The binder covers a broad surface of adenylate kinase, taking in two hydrophobic patches rich in aromatic side chains, a glycine-rich loop and the charged residues around them.

The target's sequence is: MKNLGNLTFFCGKMGAGKSTQASLIAKQTHAVLISEDEWLSAHFPEQIKLFDDYIHYANLIKPFVKTHVQRMLATGSHVVMDFPANTVKQRAWLRSLSDEINGQHKVIYLDVSNATCLAQIAKRRISEPERSHFDTEAMFHHVTQYFEPPKENEGLNIVLNKSAQ

The starting design, an 88-residue minibinder with four helices, is: MTPREKFAKALLEMLDQVEGIDPAKKELLKESVRRAAEKVKTMSPEDARDQMFQLMMFLIGGVSALAKLGPNATPEERNKAKLKKLKQ

A model of the two together, with the target as the first chain:
């Protein structure tokens, strides 16, 4: 009998609070938090200047991150991944980490309404004015065109969370 | 114009409005957007969607951090700002 750790990842629209929830859940469950942004910033502080650099290094770390996470799960450690998971393709890669070792996963879907997301973005413009060019209603709608809500036909264990961050 | 072309245009217009970034660097970022928009034309719809999402997240995280710090920030200051921004 194996006591594998659980894999947790998050999806939700811009302004739903994914990174805040990832940090909170990792603390509450004593899970190892693995963040794409932290890894890239720590390992490649001067190498990621343009989008092509980001794509190169983000892809470069994926095989290692995958193996490392699988080893943590195999020892019983819980892992929370703050990685992109708003498209079917993004979720498929994350799910493969647990599926390949016959482990369990859950996707916390921050199913927050557009109105609430926009209100949270508006508040963030005030508290973080350096984001004012990006935290806009126009940007929200553009980004949301690429959002793919998780569906049961993806084989995901979906946990709904309608709470604001 | 296709939805992807409209999104690329919106990103270019947003970059034009960002202050505090070296103009030569801003132009390099805009060229990255144009390259990504051209590259996705030959991708599957699934791959193109993923690529455009990654481009947006890259621009939001990186451009915001750089605009806040200015051009003379040390590598350590840049790394710390990027980490803090992305965790929010």
């Amino acid at each position: 009998m194996k006591n594998l750790g659980n894999l947790t990842f998050f999806c939700g629209k811009m302004g739903a609070g994914k990174s805040t929830q990832a940090s909170l859940i990792a603390k509450q469950t004593h899970a190892v938090l693995i963040s794409e942004d932290e890894w890239l910033s720590a390992h490649f502080p001067e190498q990621i200047k343009l989008f092509d650099d980001y794509i190169h290094y983000a892809n470069l770390i994926k095989p290692f991150v995958k193996t490392h996470v699988q080893r943590m799960l195999a020892t019983g450690s819980h892992v929370v991944m703050d990685f992109p998971a708003n498209t079917v393709k993004q979720r498929a890669w994350l799910r493969s980490l647990s599926d390949e070792i016959n482990g369990q996963h859950k996707v916390i879907y921050l199913d927050v309404s557009n109105a609430t997301c926009l209100a949270q973005i508006a508040k963030r413009r005030i508290s973080e004015p350096e984001r004012s060019h990006f935290d806009t209603e126009a940007m929200f709608h553009h980004v949301t065109q690429y959002f793919e809500p998780p569906k049961e036909n993806e084989g995901l264990n979906i946990v709904l969370n309608k709470s604001a961050q | 114009m296709t939805p992807r072309e409209k999104f690329a245009k919106a990103l270019l217009e947003m970059l034009d409005q960002v202050e505090g970034i070296d103009p030569a660097k801003k132009e390099l970022l805009k060229e990255s957007v144009r390259r990504a928009a051209e590259k996705v034309k030959t991708m599957s719809p699934e791959d193109a969607r993923d690529q455009m999402f990654q481009l947006m997240m890259f621009l939001i995280g990186g451009v915001s951090a750089l605009a806040k710090l200015g051009p003379n920030a040390t590598p350590e200051e840049r790394n710390k700002a990027k980490l803090k921004k992305l965790k929010q």

All structures and effects on binding described here are inferred by computation, and none is measured. Each mutant carries one replacement in the binder and is compared with the working design, the best one so far.

What does L55D do in helix 3?

The mutant is far inferior by the score. The binder's Leu55 rests against the target's Phe51, and with aspartate there the complex cannot be modelled with confidence. The likely cause is the cost of burying a charge against an aromatic ring.

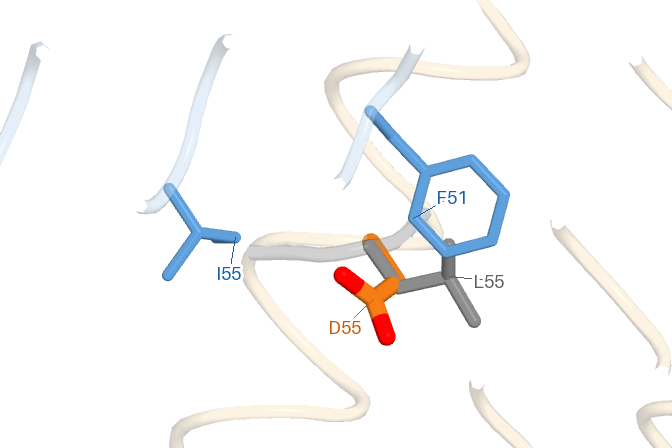
L55D beside the target's Phe51 and Ile55, with the old side chain gray, the new one orange and target residues blue. Each close-up shows one of several predicted models, with close polar atoms joined by dashes; the text counts only contacts that most of the models share.

How does Q88D fare at the binder's C-terminus?

It is about level by the score and is not kept. Gln88 only grazes the target's Ser19 and Glu128, whereas Asp88 forms a salt bridge with Arg124 and a backbone hydrogen bond to Arg131. Such bonds may be worth little at a mobile chain end.

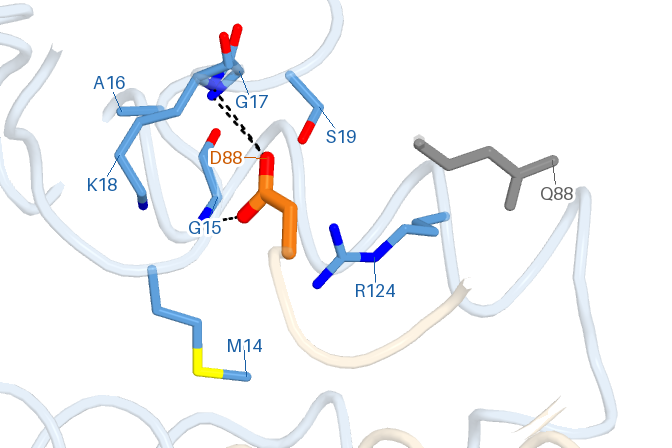
Q88D near the target's Met14 to Ser19 and Arg124, with the old binder laid onto the new pose.

What comes of I60W in helix 3?

By the score, little changes, so Ile60 stays. Tryptophan keeps isoleucine's contact with the target's Phe134, reaches Arg124 and Arg131, and hydrogen-bonds to Asp135. The contacts do not explain why this wider reach brings no gain.

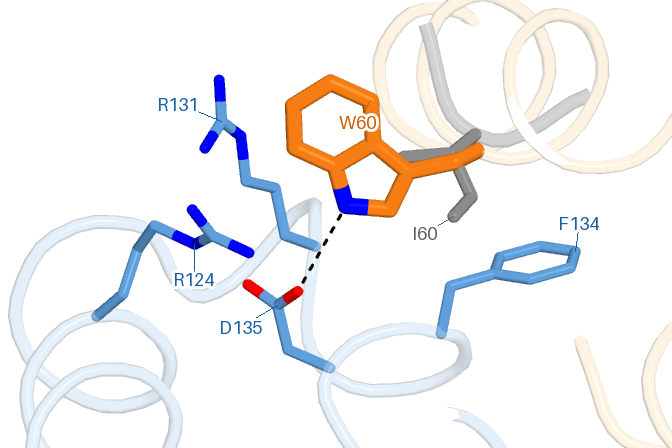
I60W among the target's Arg124, Arg131, Phe134 and Asp135.

Does R4M matter in helix 1?

The mutant roughly ties with the working design and is set aside. Arginine and methionine both just brush the target's Tyr146, so losing the charge appears to count for little.

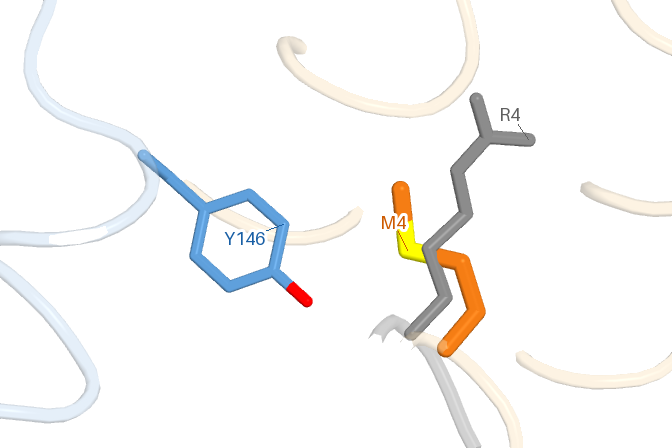
R4M next to the target's Tyr146.

What about Q17R, at the other end of that helix?

The score is about the same, and Gln17 remains. Glutamine lightly touches the target's His133, while arginine finds no lasting partner. A new contact between the binder's Met56 and the target's His142 brings no evident benefit.

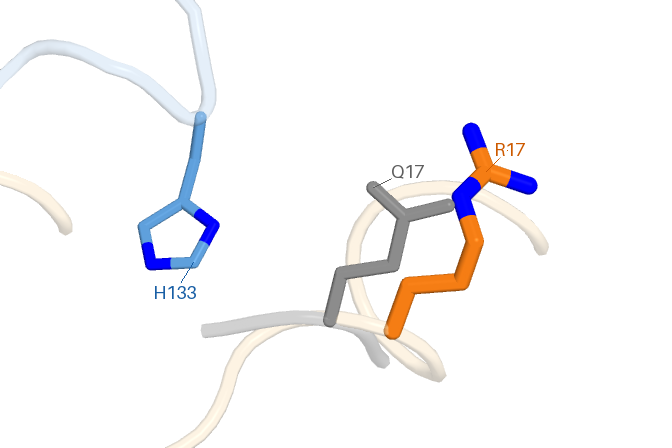
Q17R near the target's His133.

How does R4N compare?

It is superior by the score and enters the working design. Where arginine only skims the target's Tyr146, Asn4 hydrogen-bonds to it. Since methionine makes no difference here, the short polar amide probably matters more than removal of the charge. Elsewhere, the binder's Met14 gains contact with the target's His133, and the binder's Ser32 meets the target's Phe51 and bonds to its backbone.

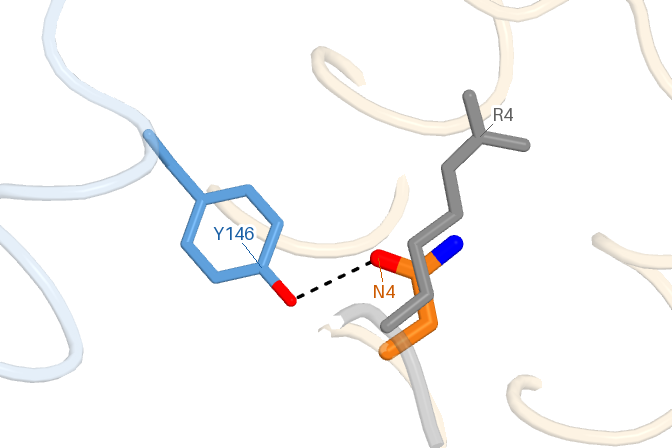
R4N beside the target's Tyr146.

What happens with L55Y?

By the score this mutant is inferior, so Leu55 stays. Tyrosine still lies against the target's Phe51, but the binder's Ser32 loses its bond to that residue's backbone, and the binder's Leu28 and Gln17 lose contacts with the target's Leu50 and His133, respectively. Although other contacts form, the larger ring seems to disturb the surrounding fit.

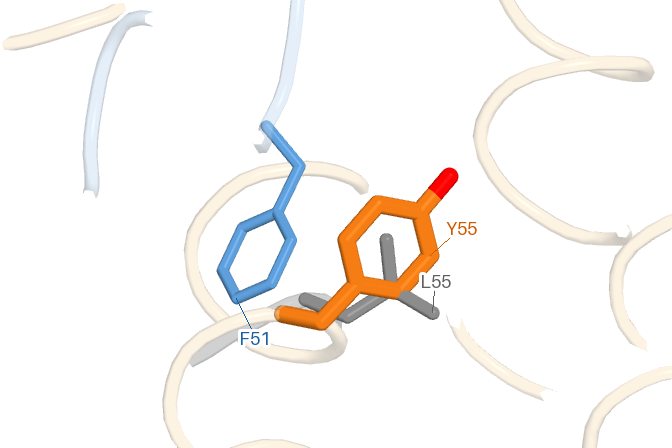
L55Y against the target's Phe51.

What is the effect of K6H in helix 1?

It is neither superior nor inferior by the score and is left out. Lysine and histidine alike scarcely reach the target's His142, which suggests a peripheral position.

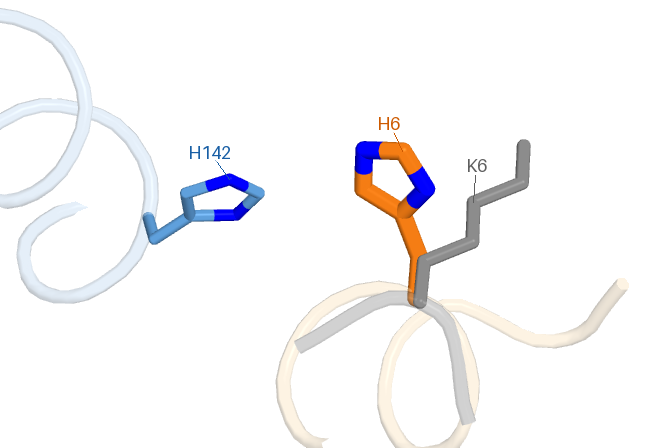
K6H near the target's His142.

How does K82M fare in helix 4?

The replacement is superior by the score and is carried forward with R4N. Lys82 hydrogen-bonds to the backbone of the target's Ile48, while Met82 only grazes Ile48 and Lys49. An uncharged side chain may sit more easily beside isoleucine, but the local contacts do not settle the reason. Among other shifts, the binder's Val18 gains contact with the target's Phe134, and the binder's Lys39 loses a salt bridge to the target's Asp52.

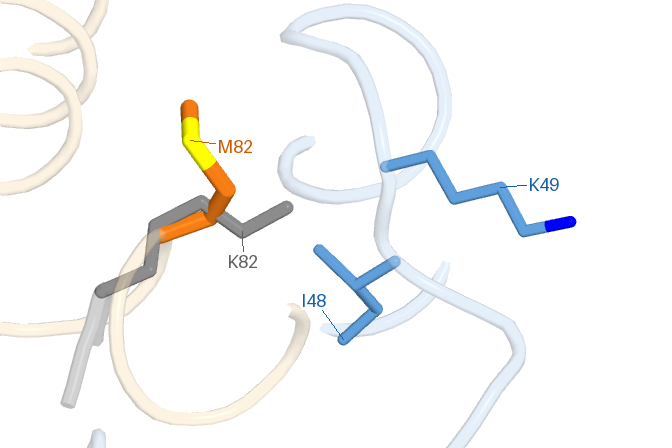
K82M beside the target's Ile48 and Lys49.

What does L11F change in helix 1?

The mutant is on a par with the working design, which keeps Leu11. Leucine contacts the target's Met139 and phenylalanine contacts Phe134 instead, apparently an even exchange of hydrophobic partners.

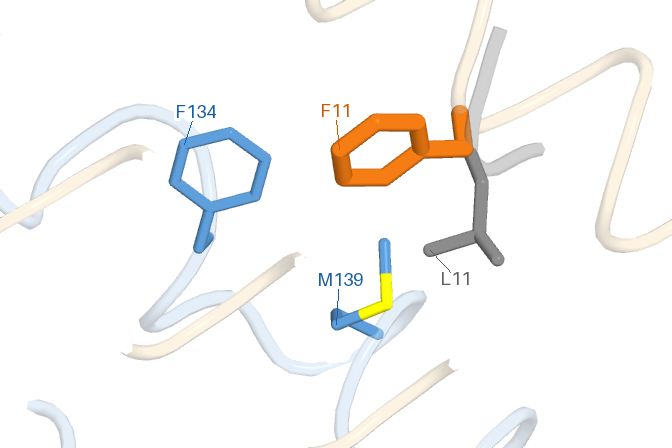
L11F with the target's Phe134 and Met139.

What does Q88D do now that R4N/K82M is in place?

Again the score is about level, and Gln88 is retained. In this background, glutamine hydrogen-bonds to the target's Gly17, Lys18 and Asn86. Aspartate lies against the target's Gly15 and Gly17, bonds to the Lys18 backbone and pairs with Arg124. One set of polar contacts seems to substitute for the other.

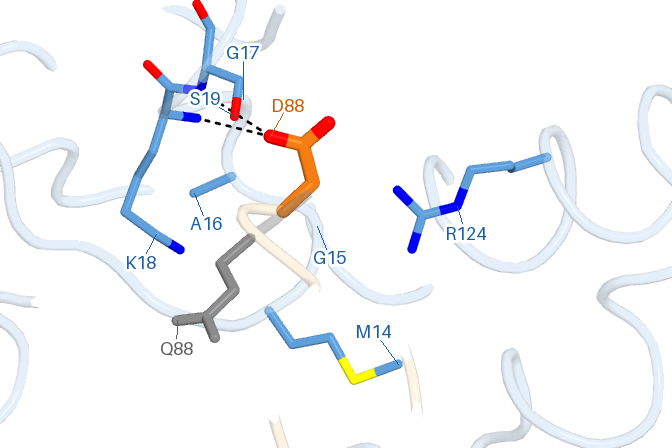
Q88D by the target's Met14 to Ser19 and Arg124.

How does L55W turn out?

It proves inferior by the score and is dropped. Tryptophan, like leucine, touches the target's Phe51, but the binder's neighbouring Gln54 loses its own contact with that residue, and several helix 4 contacts shift. Taken with aspartate and tyrosine, this suggests that position 55 suits a nonpolar side chain of moderate size.

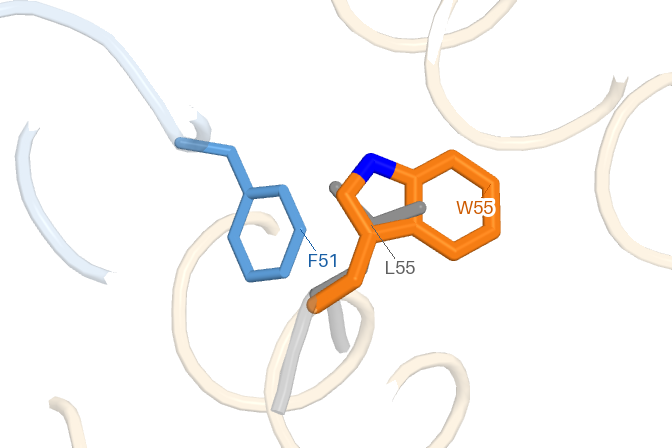
L55W against the target's Phe51.

What follows from S64Q in helix 3?

The score marks it as inferior, and Ser64 stays. Serine sits against the target's Arg131 and Phe134. Glutamine keeps both, adds Glu130, and hydrogen-bonds to the backbones of Glu130 and Arg131. However, the binder's Asn79, Lys85 and Lys87 lose contacts with the target's Glu46, Glu36 and Arg124, respectively, and these losses may outweigh the gains here and elsewhere.

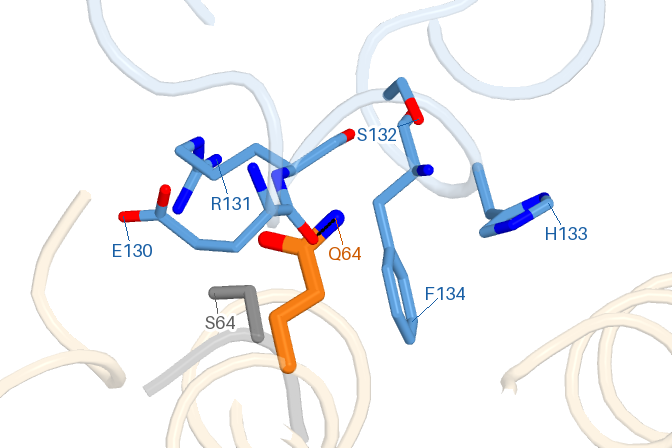
S64Q along the target's Glu130 to Phe134.

What does R78Y do in helix 4?

This mutant is far superior by the score, and the replacement joins the working design. Arg78 has no stable partner on the target, and Tyr78 only brushes the target's Ile48, so direct contact does not explain the size of the gain. The effect may be indirect: the binder's Leu15, Ser32 and Lys39 gain contacts with the target's Phe134, Phe51 and Asp52, respectively, while some others from helices 1 and 2 disappear.

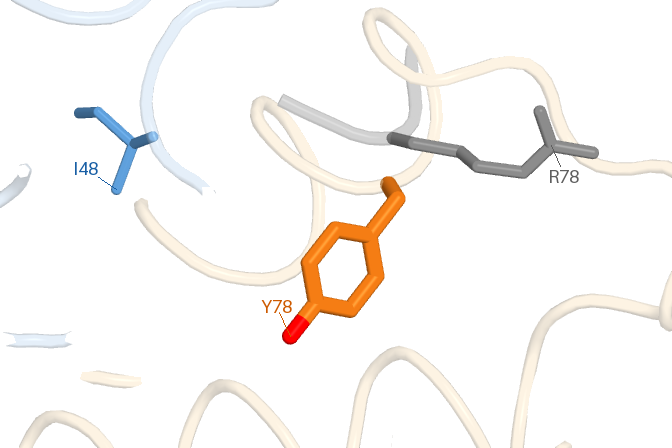
R78Y near the target's Ile48.

How does V18F fare in the loop after helix 1?

It is inferior by the score and is not adopted. Val18 touches both His133 and Phe134 of the target, whereas Phe18 touches only His133. The compact valine probably fits a corner that the ring cannot.

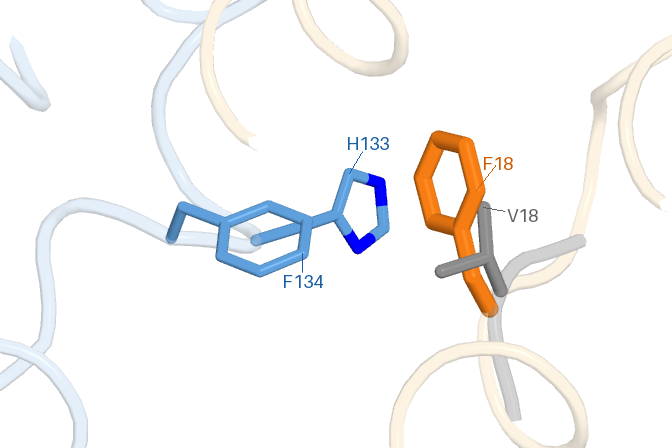
V18F beside the target's His133 and Phe134.

The best design overall carries R4N/K82M/R78Y. It is far superior to the start by the score, and its interface is predicted with confidence.

Its sequence is: MTPNEKFAKALLEMLDQVEGIDPAKKELLKESVRRAAEKVKTMSPEDARDQMFQLMMFLIGGVSALAKLGPNATPEEYNKAMLKKLKQ

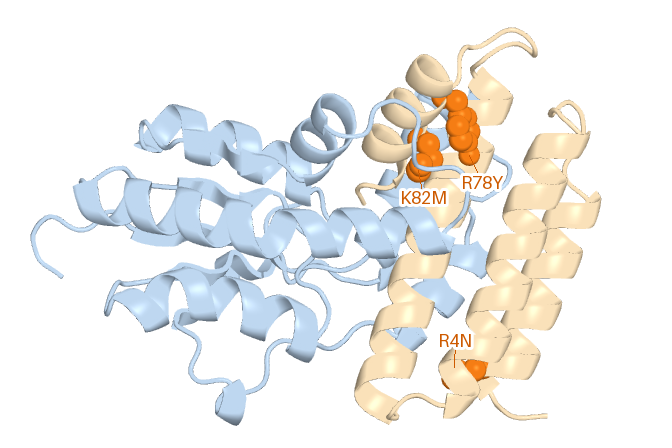
The whole final complex, with the target pale blue, the binder pale orange and the side chains of R4N/K82M/R78Y as orange spheres.

What, then, does this target want from a binder?

The predictions favor a hydrophobic helix 3 that spans both aromatic patches. On one side, the binder's Leu55 and Phe58 cover the patch around the target's Phe51, supported by helix 2. On the other, the binder's Phe53, Met56, Ile60 and Val63, joined by Phe7, Met14, Leu15 and Val18, cover the patch formed by the target's Phe134, Met139, Val143 and Tyr146. Salt bridges border this core: the binder's Arg35 and Lys39 pair with the target's Asp52, its Asp47 with the target's Lys89, and its Arg49 with the target's Glu148. Most of these positions are never varied, so their roles rest on the modelled structure alone.

Among the binder positions that are varied, the predictions favor a short hydrogen-bonding amide at 4, leucine at 55, and compact side chains at 18 and 64. They also favor tyrosine at 78 and methionine at 82 over positive charges near the target's Ile48. They argue against aspartate or a large ring at 55 and against added bulk at 18 or 64. Extra contacts alone, as with tryptophan at 60, are no assurance of stronger predicted binding.